Substitutions in a nanobody against 5-carboxymethyl-2-hydroxymuconate isomerase

The target is 5-carboxymethyl-2-hydroxymuconate isomerase from unclassified Armatimonadota, or possibly one domain of it: MPHIHLETTADLPENANIPDILEALVHQLSQYETVNSASVKAYHSLRSNWVMGEGAPAGIAHCTVMILAGRPLELRKKISQEMYAVLKSHFEMSREQNEVSLTLELREMDPETYQK

The starting nanobody, numbered sequentially along its chain, is: EVQLLESGGGLVQAGDSLRLSCAASGRTSFLLLRGWFRQAPGKEREFVAAITKRGGKTYYADSVKGRFTISRDNAKNTVYLQMNSLKPEDTAIYYCAAALAVIEDLISSPSLYAYWGQGTQVTVSS

Co-folded model of the target and the binder:
Amino acid sequence: MPHIHLETTADLPENANIPDILEALVHQLSQYETVNSASVKAYHSLRSNWVMGEGAPAGIAHCTVMILAGRPLELRKKISQEMYAVLKSHFEMSREQNEVSLTLELREMDPETYQK
Amino acid sequence: EVQLLESGGGLVQAGDSLRLSCAASGRTSFLLLRGWFRQAPGKEREFVAAITKRGGKTYYADSVKGRFTISRDNAKNTVYLQMNSLKPEDTAIYYCAAALAVIEDLISSPSLYAYWGQGTQVTVSS
């Protein structure tokens, strides 16, 4: 059910650690009482072509966490904040050099249209 | 599966030293912070020390600074707590713990740590 999608631009040194980053994100999401750890999936897409707006950091790391709808907003805020804290720690090198635009969004999937 | 196992606890006299070990098993390369907490009878679990995976930065509770030293051996996947000049107030169950993130404001909070050992007893007699 839950999906974790990490997208990174090819310029980031953290690309050498993607398996560890994905594993940390899976473990974090699996700690929540309402999440079945056996159903969590994480994967990575490398972006070899990208463009940033003027003045932005050179690279991108964006994580989308997709969970079935039904959790209250306060729980979803907590999950997104805690997941983002894990993500930040794993991109510390690029963050300290101001070389990454680092973001996370938690999205809800519609249980009526999610097939499994 | 990540498992943490403490060892090295025991009964000692005030002024003595002890060295605790926390061995980790399973895949642990994604764990960024390792630490020690302790819990005395009737008290809340309190922070003792922590060490980061990257850079080996250390953090200590004020009550143990200068007496306790945290270190790690990456080859053995083991974290140590060297406890010198022990006092009866140091009597507690000592738990090792590990976290997925380093969040400076939360280093001393048990809520930051995702994995915990079962604990080892340290008793310091006067």

Every structure and every conclusion about binding here comes from computational prediction, not from measurement.

1. Binder V102, in CDR3, hydrogen-bonds through its backbone to target S89. What does V102→I do? The mutant ranks about level with the parent sequence, which is retained. I102 makes the same hydrogen bond, and a backbone contact probably depends little on which of two similar side chains is attached.

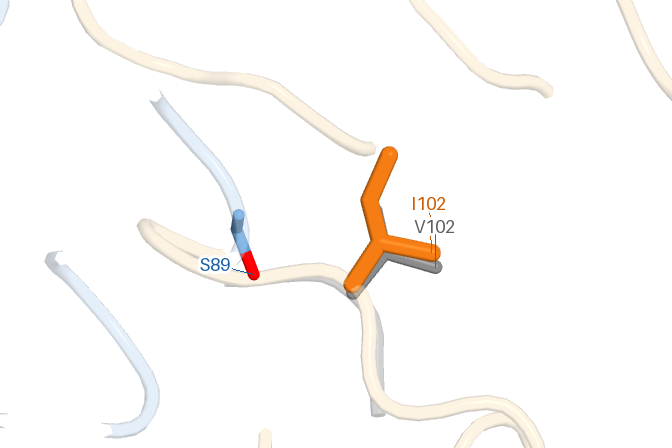
V102→I beside target S89, with the old side chain in gray, the new one in orange and the target in blue. In every panel, a dashed line is a polar contact in that particular model; the text counts only contacts that most of the models share.

2. In CDR1, binder F30 lies against target D20, E23, A24 and H27. How does F30→S fare? It makes no appreciable difference to the ranking and is not kept. S30 touches only D20. Binder L100 loses target Q28 and V86, and binder Y115 loses its hydrogen bond to H27. However, binder R27 gains packing with target P19 and D20 and a hydrogen bond to the P19 backbone, which may offset those losses.

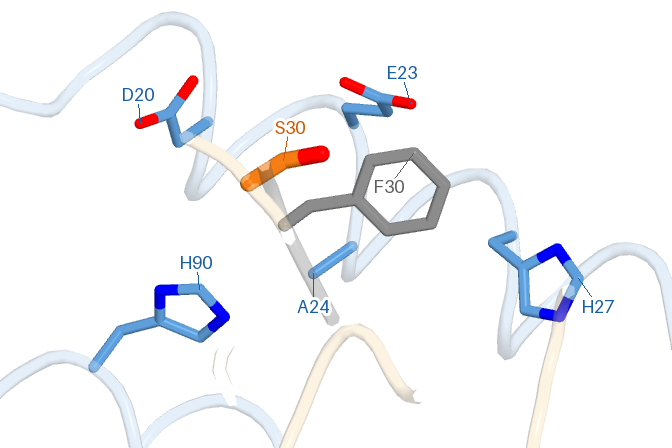
F30→S with target D20, E23, A24, H27 and H90.

3. Binder L32, also in CDR1, rests on target S89 and H90. What follows from L32→P? This mutant ranks far lower, and no reliable binding arrangement emerges. Proline restricts the backbone and has less reach than leucine, so it may both distort the loop and leave this patch uncovered.

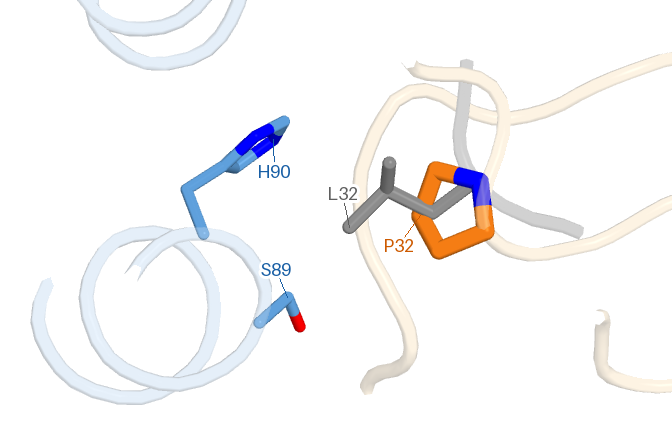
L32→P next to target S89 and H90.

4. What about L32→E/I103→P, which alters that same contact with target S89 and H90 along with CDR3's contact with target A85? The pair is expected to hurt badly, leaving the nanobody's placement uncertain. A partly buried charge at position 32 could be costly, as could a proline beside the backbone hydrogen bond of binder V102. Their effects cannot be separated.

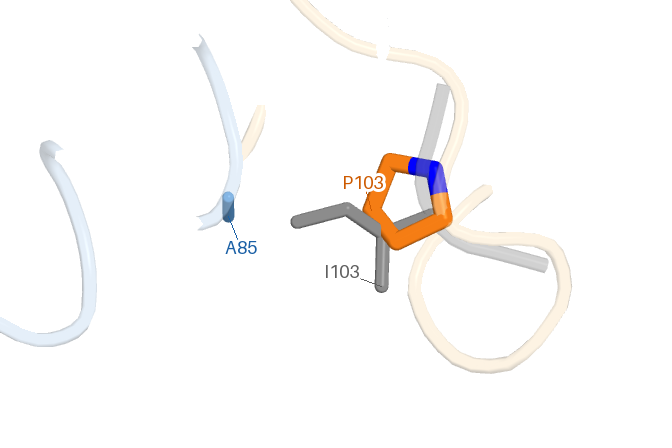
I103→P near target A85, with the mutant overlaid on the parent sequence's pose.

5. Binder S29, in CDR1, forms a hydrogen bond with target D20. How does S29→L compare? It falls far below the parent sequence and yields no dependable model of the complex. Leucine has no hydroxyl to offer, and its greasy bulk may fit poorly beside a carboxylate or disturb the loop.

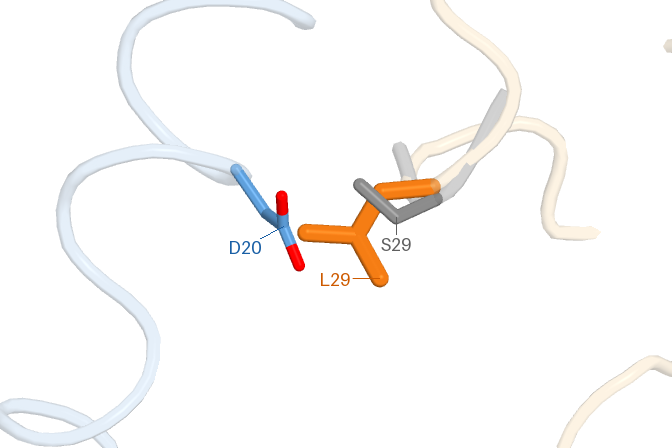
S29→L near target D20, superimposed on the parent sequence's pose.

6. Binder L100, in CDR3, nestles among target A24, H27, Q28 and V86, while its backbone hydrogen-bonds to target H90. What is the effect of L100→H? A large drop in rank results, with no convincing docked position. A flat, polar ring is probably a poor match for a spot partly lined by alanine and valine.

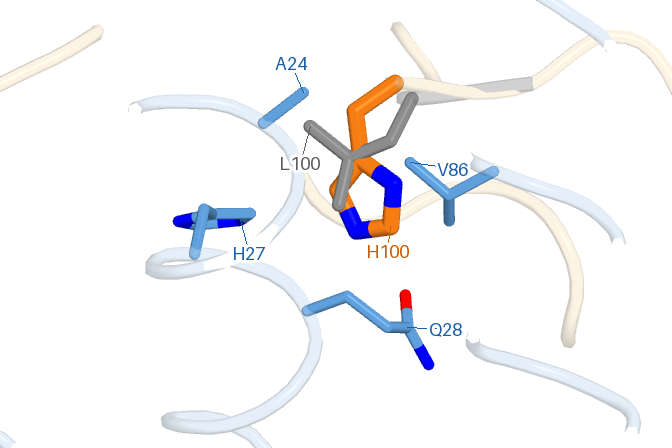
L100→H among target A24, H27, Q28 and V86.

7. Binder F30 covers target D20, E23, A24 and H27, and binder I103 touches target A85. Where does F30→G/I103→Y rank? It ranks much lower, and the complex is no longer modelled with confidence. Since serine is tolerated at position 30, losing the ring alone is an unlikely explanation. Glycine may loosen CDR1, or tyrosine may be too large at position 103.

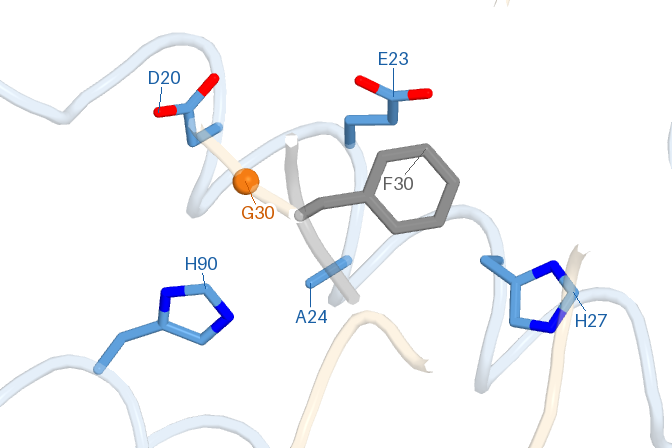
F30→G with target D20, E23, A24, H27 and H90.

8. Binder L32 contacts target S89 and H90, whereas P110 in CDR3 has no consistent contact with the target. What happens with L32→F/P110→E? The pair is expected to help, and this mutant becomes the parent sequence. F32 sits on the same target residues and E110 makes no lasting contact, but the nanobody shifts. Binder F30 picks up target N17 and H90, and binder R54 in CDR2 reaches target E92. Binder R27 lets go of target E23, and binder S29 gives up its hydrogen bond to D20, so that bond is evidently dispensable in this pose. The broader aromatic face may suit S89 and H90, though replacing proline could also reshape CDR3, and neither substitution is tested alone.

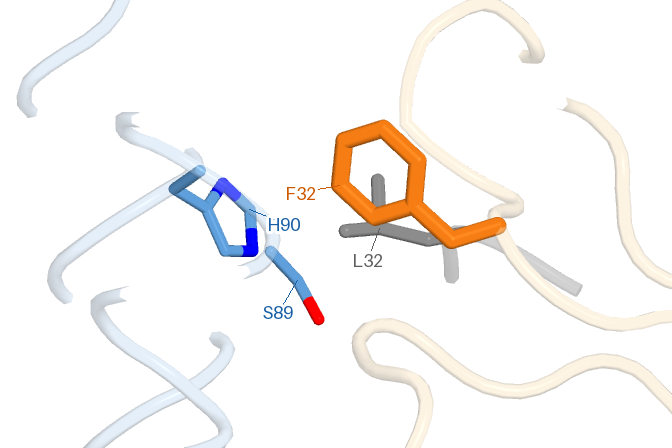
L32→F against target S89 and H90.

9. In the new parent sequence, CDR3 residues A101 and S111 touch target V86 and Q31, respectively. What comes of A101→G/S111→T? The ranking drops steeply, and the model settles on no trustworthy pose. Glycine removes the methyl group that meets V86 and makes the loop more flexible, while threonine adds a branch that could crowd Q31. Either could be responsible.

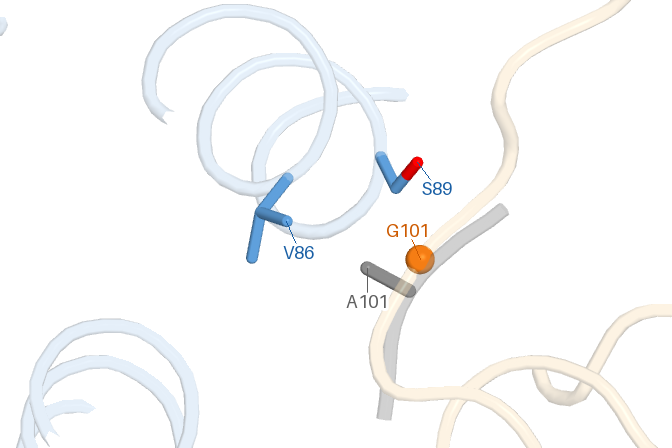
A101→G near target V86 and S89.

10. Binder L106, in CDR3, leans on target E82. What does L106→S do to predicted binding? It is expected to hurt considerably. S106 only grazes E82. Although glutamate ends in a charge, its methylene groups offer a surface for nonpolar packing, and serine is probably too short to use it. A charged target residue does not always call for a polar partner.

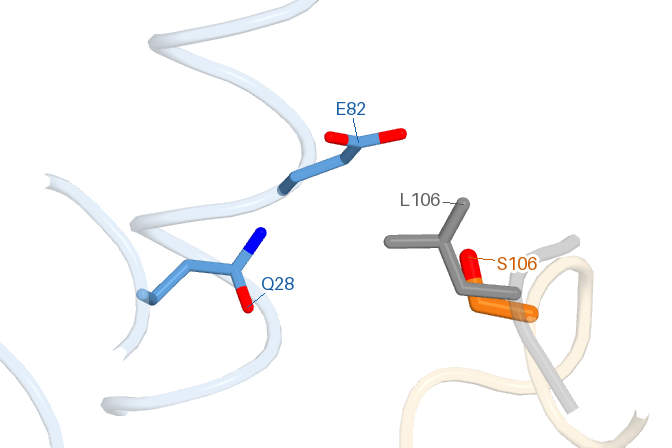
L106→S with target Q28 and E82.

11. Binder F30 now touches target N17, D20 and H90, while L112 in CDR3 just brushes target H27 and Q28. How does F30→G/L112→G turn out? The mutant ranks far lower and lacks a credible binding mode. Putting glycine into both loops removes packing and may leave them too mobile to hold their shape. The share due to each substitution is unknown.

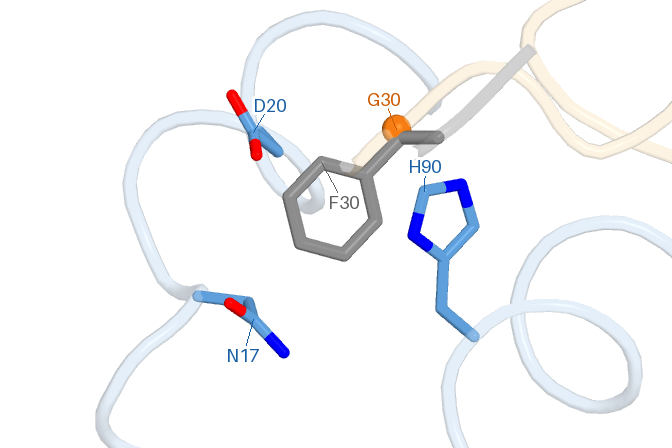
F30→G alongside target N17, D20 and H90.

12. What is the result of L106→V/L112→F, given that binder L106 rests against target E82 and binder L112 has only a glancing contact with target H27 and Q28? The result is a much lower rank, with no well-defined complex. Valine, like serine, may be too short at position 106, and phenylalanine may be too bulky at 112. Preserving hydrophobic character is not enough for this pair.

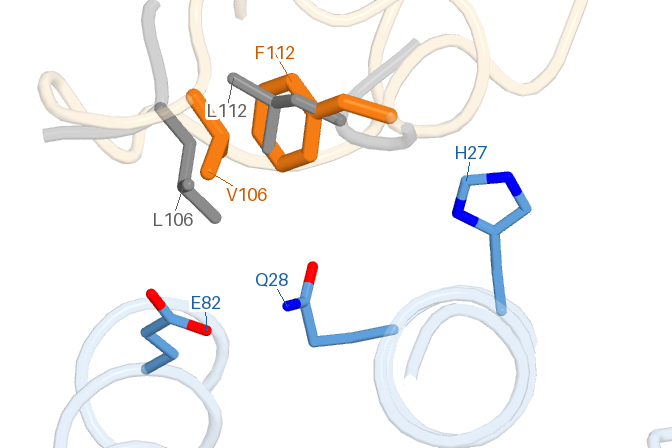
L106→V/L112→F with target H27, Q28 and E82.

13. In the current pose, binder L100 lies on target E23 and A24 and still hydrogen-bonds through its backbone to target H90. How does L100→I rank? It lands far beneath the parent sequence, and its position on the target is unresolved. Isoleucine is as large and as nonpolar as leucine but branches closer to the backbone. Together with the histidine result, this suggests that the site depends on leucine's particular shape.

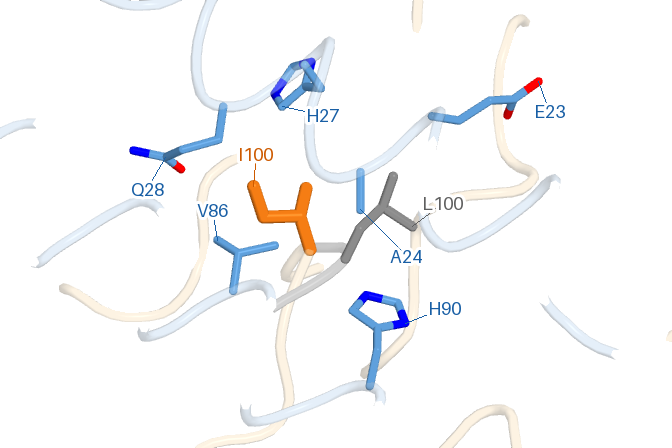
L100→I among target E23, A24, H27, Q28, V86 and H90.

14. Binder R27, in CDR1, forms a salt bridge with target D20, and binder S111 contacts target Q31. What should be expected from R27→I/S111→G? Together they are expected to hurt greatly, and no reliable pose is found. Isoleucine cannot pair with the aspartate's charge, and glycine takes away the side chain near Q31. The salt bridge is a plausible cause, but this mutant does not isolate it.

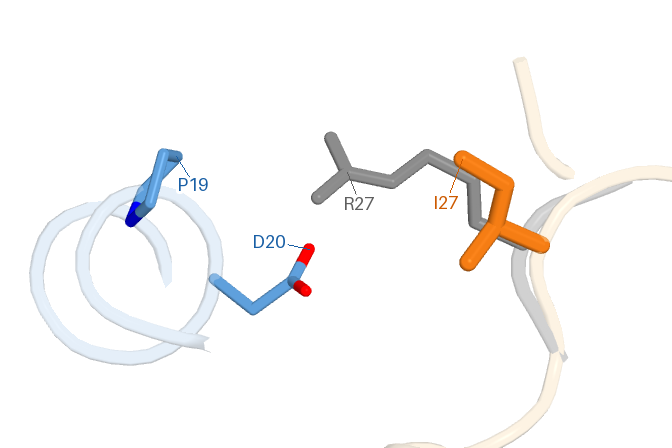
R27→I near target P19 and D20, with the mutant placed on the parent sequence's pose.

15. Binder F30 meets target N17, D20 and H90, and binder I103 now fits against target Q28, E82 and A85. Where does F30→Y/I103→F leave the design? It leaves it ranked far lower, without a confident placement. Both side chains grow, so crowding is possible at either site. Both mutants with an aromatic residue at position 103 fare poorly, but each also changes position 30.

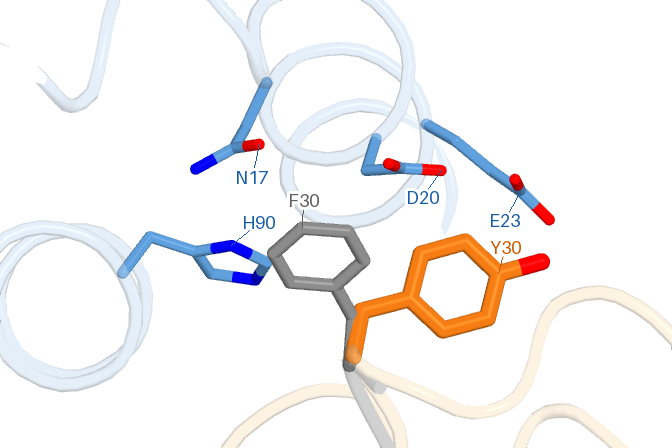
F30→Y with target N17, D20, E23 and H90, overlaid on the parent sequence's pose.

16. What does L100→H do in this parent sequence, where the leucine contacts target E23 and A24 and its backbone binds target H90? Once again the mutant ranks much lower, with no dependable docking. The same outcome from both parent sequences supports the inference that histidine's shape or polarity is unsuited to this position.

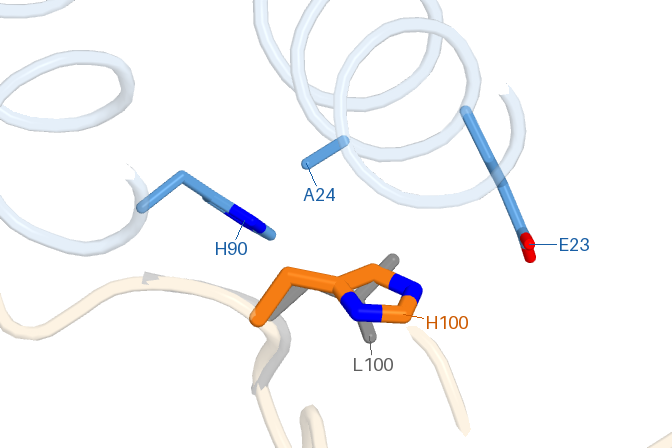
L100→H near target E23, A24 and H90, superimposed on the parent sequence's pose.

17. Binder F32 lies over target S89 and H90, and binder S111 touches target Q31. How does F32→L/S111→N perform? Its rank is far lower. L32 keeps the contacts with S89 and H90, N111 has no stable partner, and the pose shifts. Binder R27 regains its salt bridge to target E23 and binder S29 its hydrogen bond to D20, while binder F30 leaves target N17 and H90 and binder R54 leaves E92. These changes undo those seen in mutant 8 even though E110 remains. That hints that F32 sets the pose, although S111→N may contribute too.

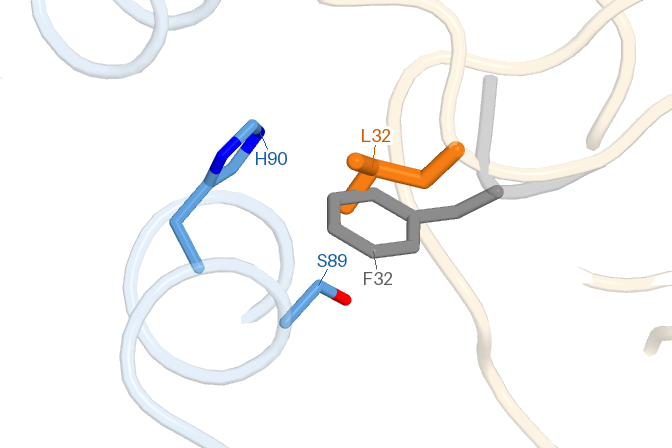
F32→L against target S89 and H90.

18. What happens when binder F30, in contact with target N17, D20 and H90, is changed by F30→K alone? The mutant ranks higher and becomes the parent sequence. K30 lies along target D20 and E23 and forms a salt bridge with E23. Lysine's long chain can provide packing while its positive tip complements this acidic patch. The gain probably comes from that charge pairing, which none of the other residues tried here can supply.

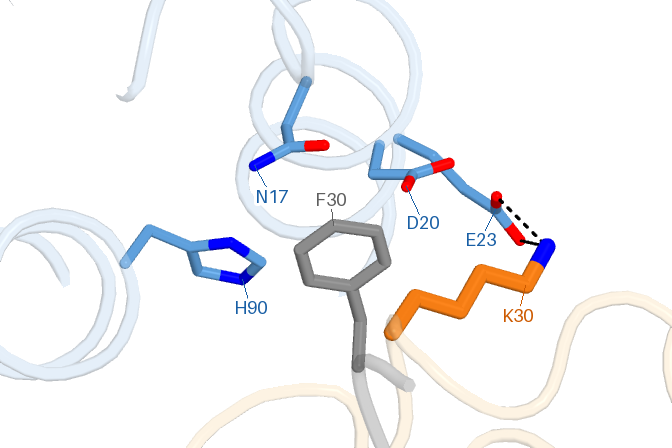
F30→K with target N17, D20, E23 and H90.

The best design overall carries F30→K/L32→F/P110→E, ranks far higher than the starting nanobody and has a confidently predicted interface: EVQLLESGGGLVQAGDSLRLSCAASGRTSKLFLRGWFRQAPGKEREFVAAITKRGGKTYYADSVKGRFTISRDNAKNTVYLQMNSLKPEDTAIYYCAAALAVIEDLISSESLYAYWGQGTQVTVSS

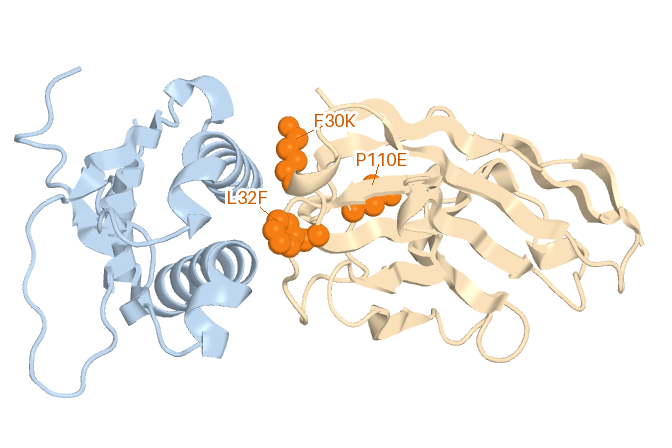
The whole final complex, with the target in pale blue, the binder in pale orange and the side chains that differ from the start as orange spheres.

On this helical face of the target, the predictions favor a binder with positive charges at the edges and closely fitted nonpolar side chains between them. Binder R27 pairs with target D20, and K30 with E23, which also accepts a hydrogen bond from binder Y115. Binder R54 forms salt bridges with target E92 and E96. Of these charges, only K30 is supported by a single substitution. Over target S89 and H90, the models prefer phenylalanine at binder position 32, with the caveat that it arrives together with E110.

In CDR3, the predictions favor leucine at position 100, against target E23 and A24, and a side chain with leucine's reach at 106, against E82. Binder positions 100 and 102 make backbone hydrogen bonds to target H90 and S89, and 102 accepts either valine or isoleucine. Binder A101 on target V86, I103 on Q28, E82 and A85, S111 on Q31, and A114 on H27 complete the interface. Positions 101, 103, 111 and 112 are changed only in pairs and 114 not at all, so keeping them is a cautious choice.

The single substitutions that the predictions disfavor are leucine at binder position 29, proline at 32, histidine or isoleucine at 100, and serine at 106. Paired substitutions argue less firmly against adding glycine to the contact loops, placing aromatic bulk at 103 or removing the charge at 27.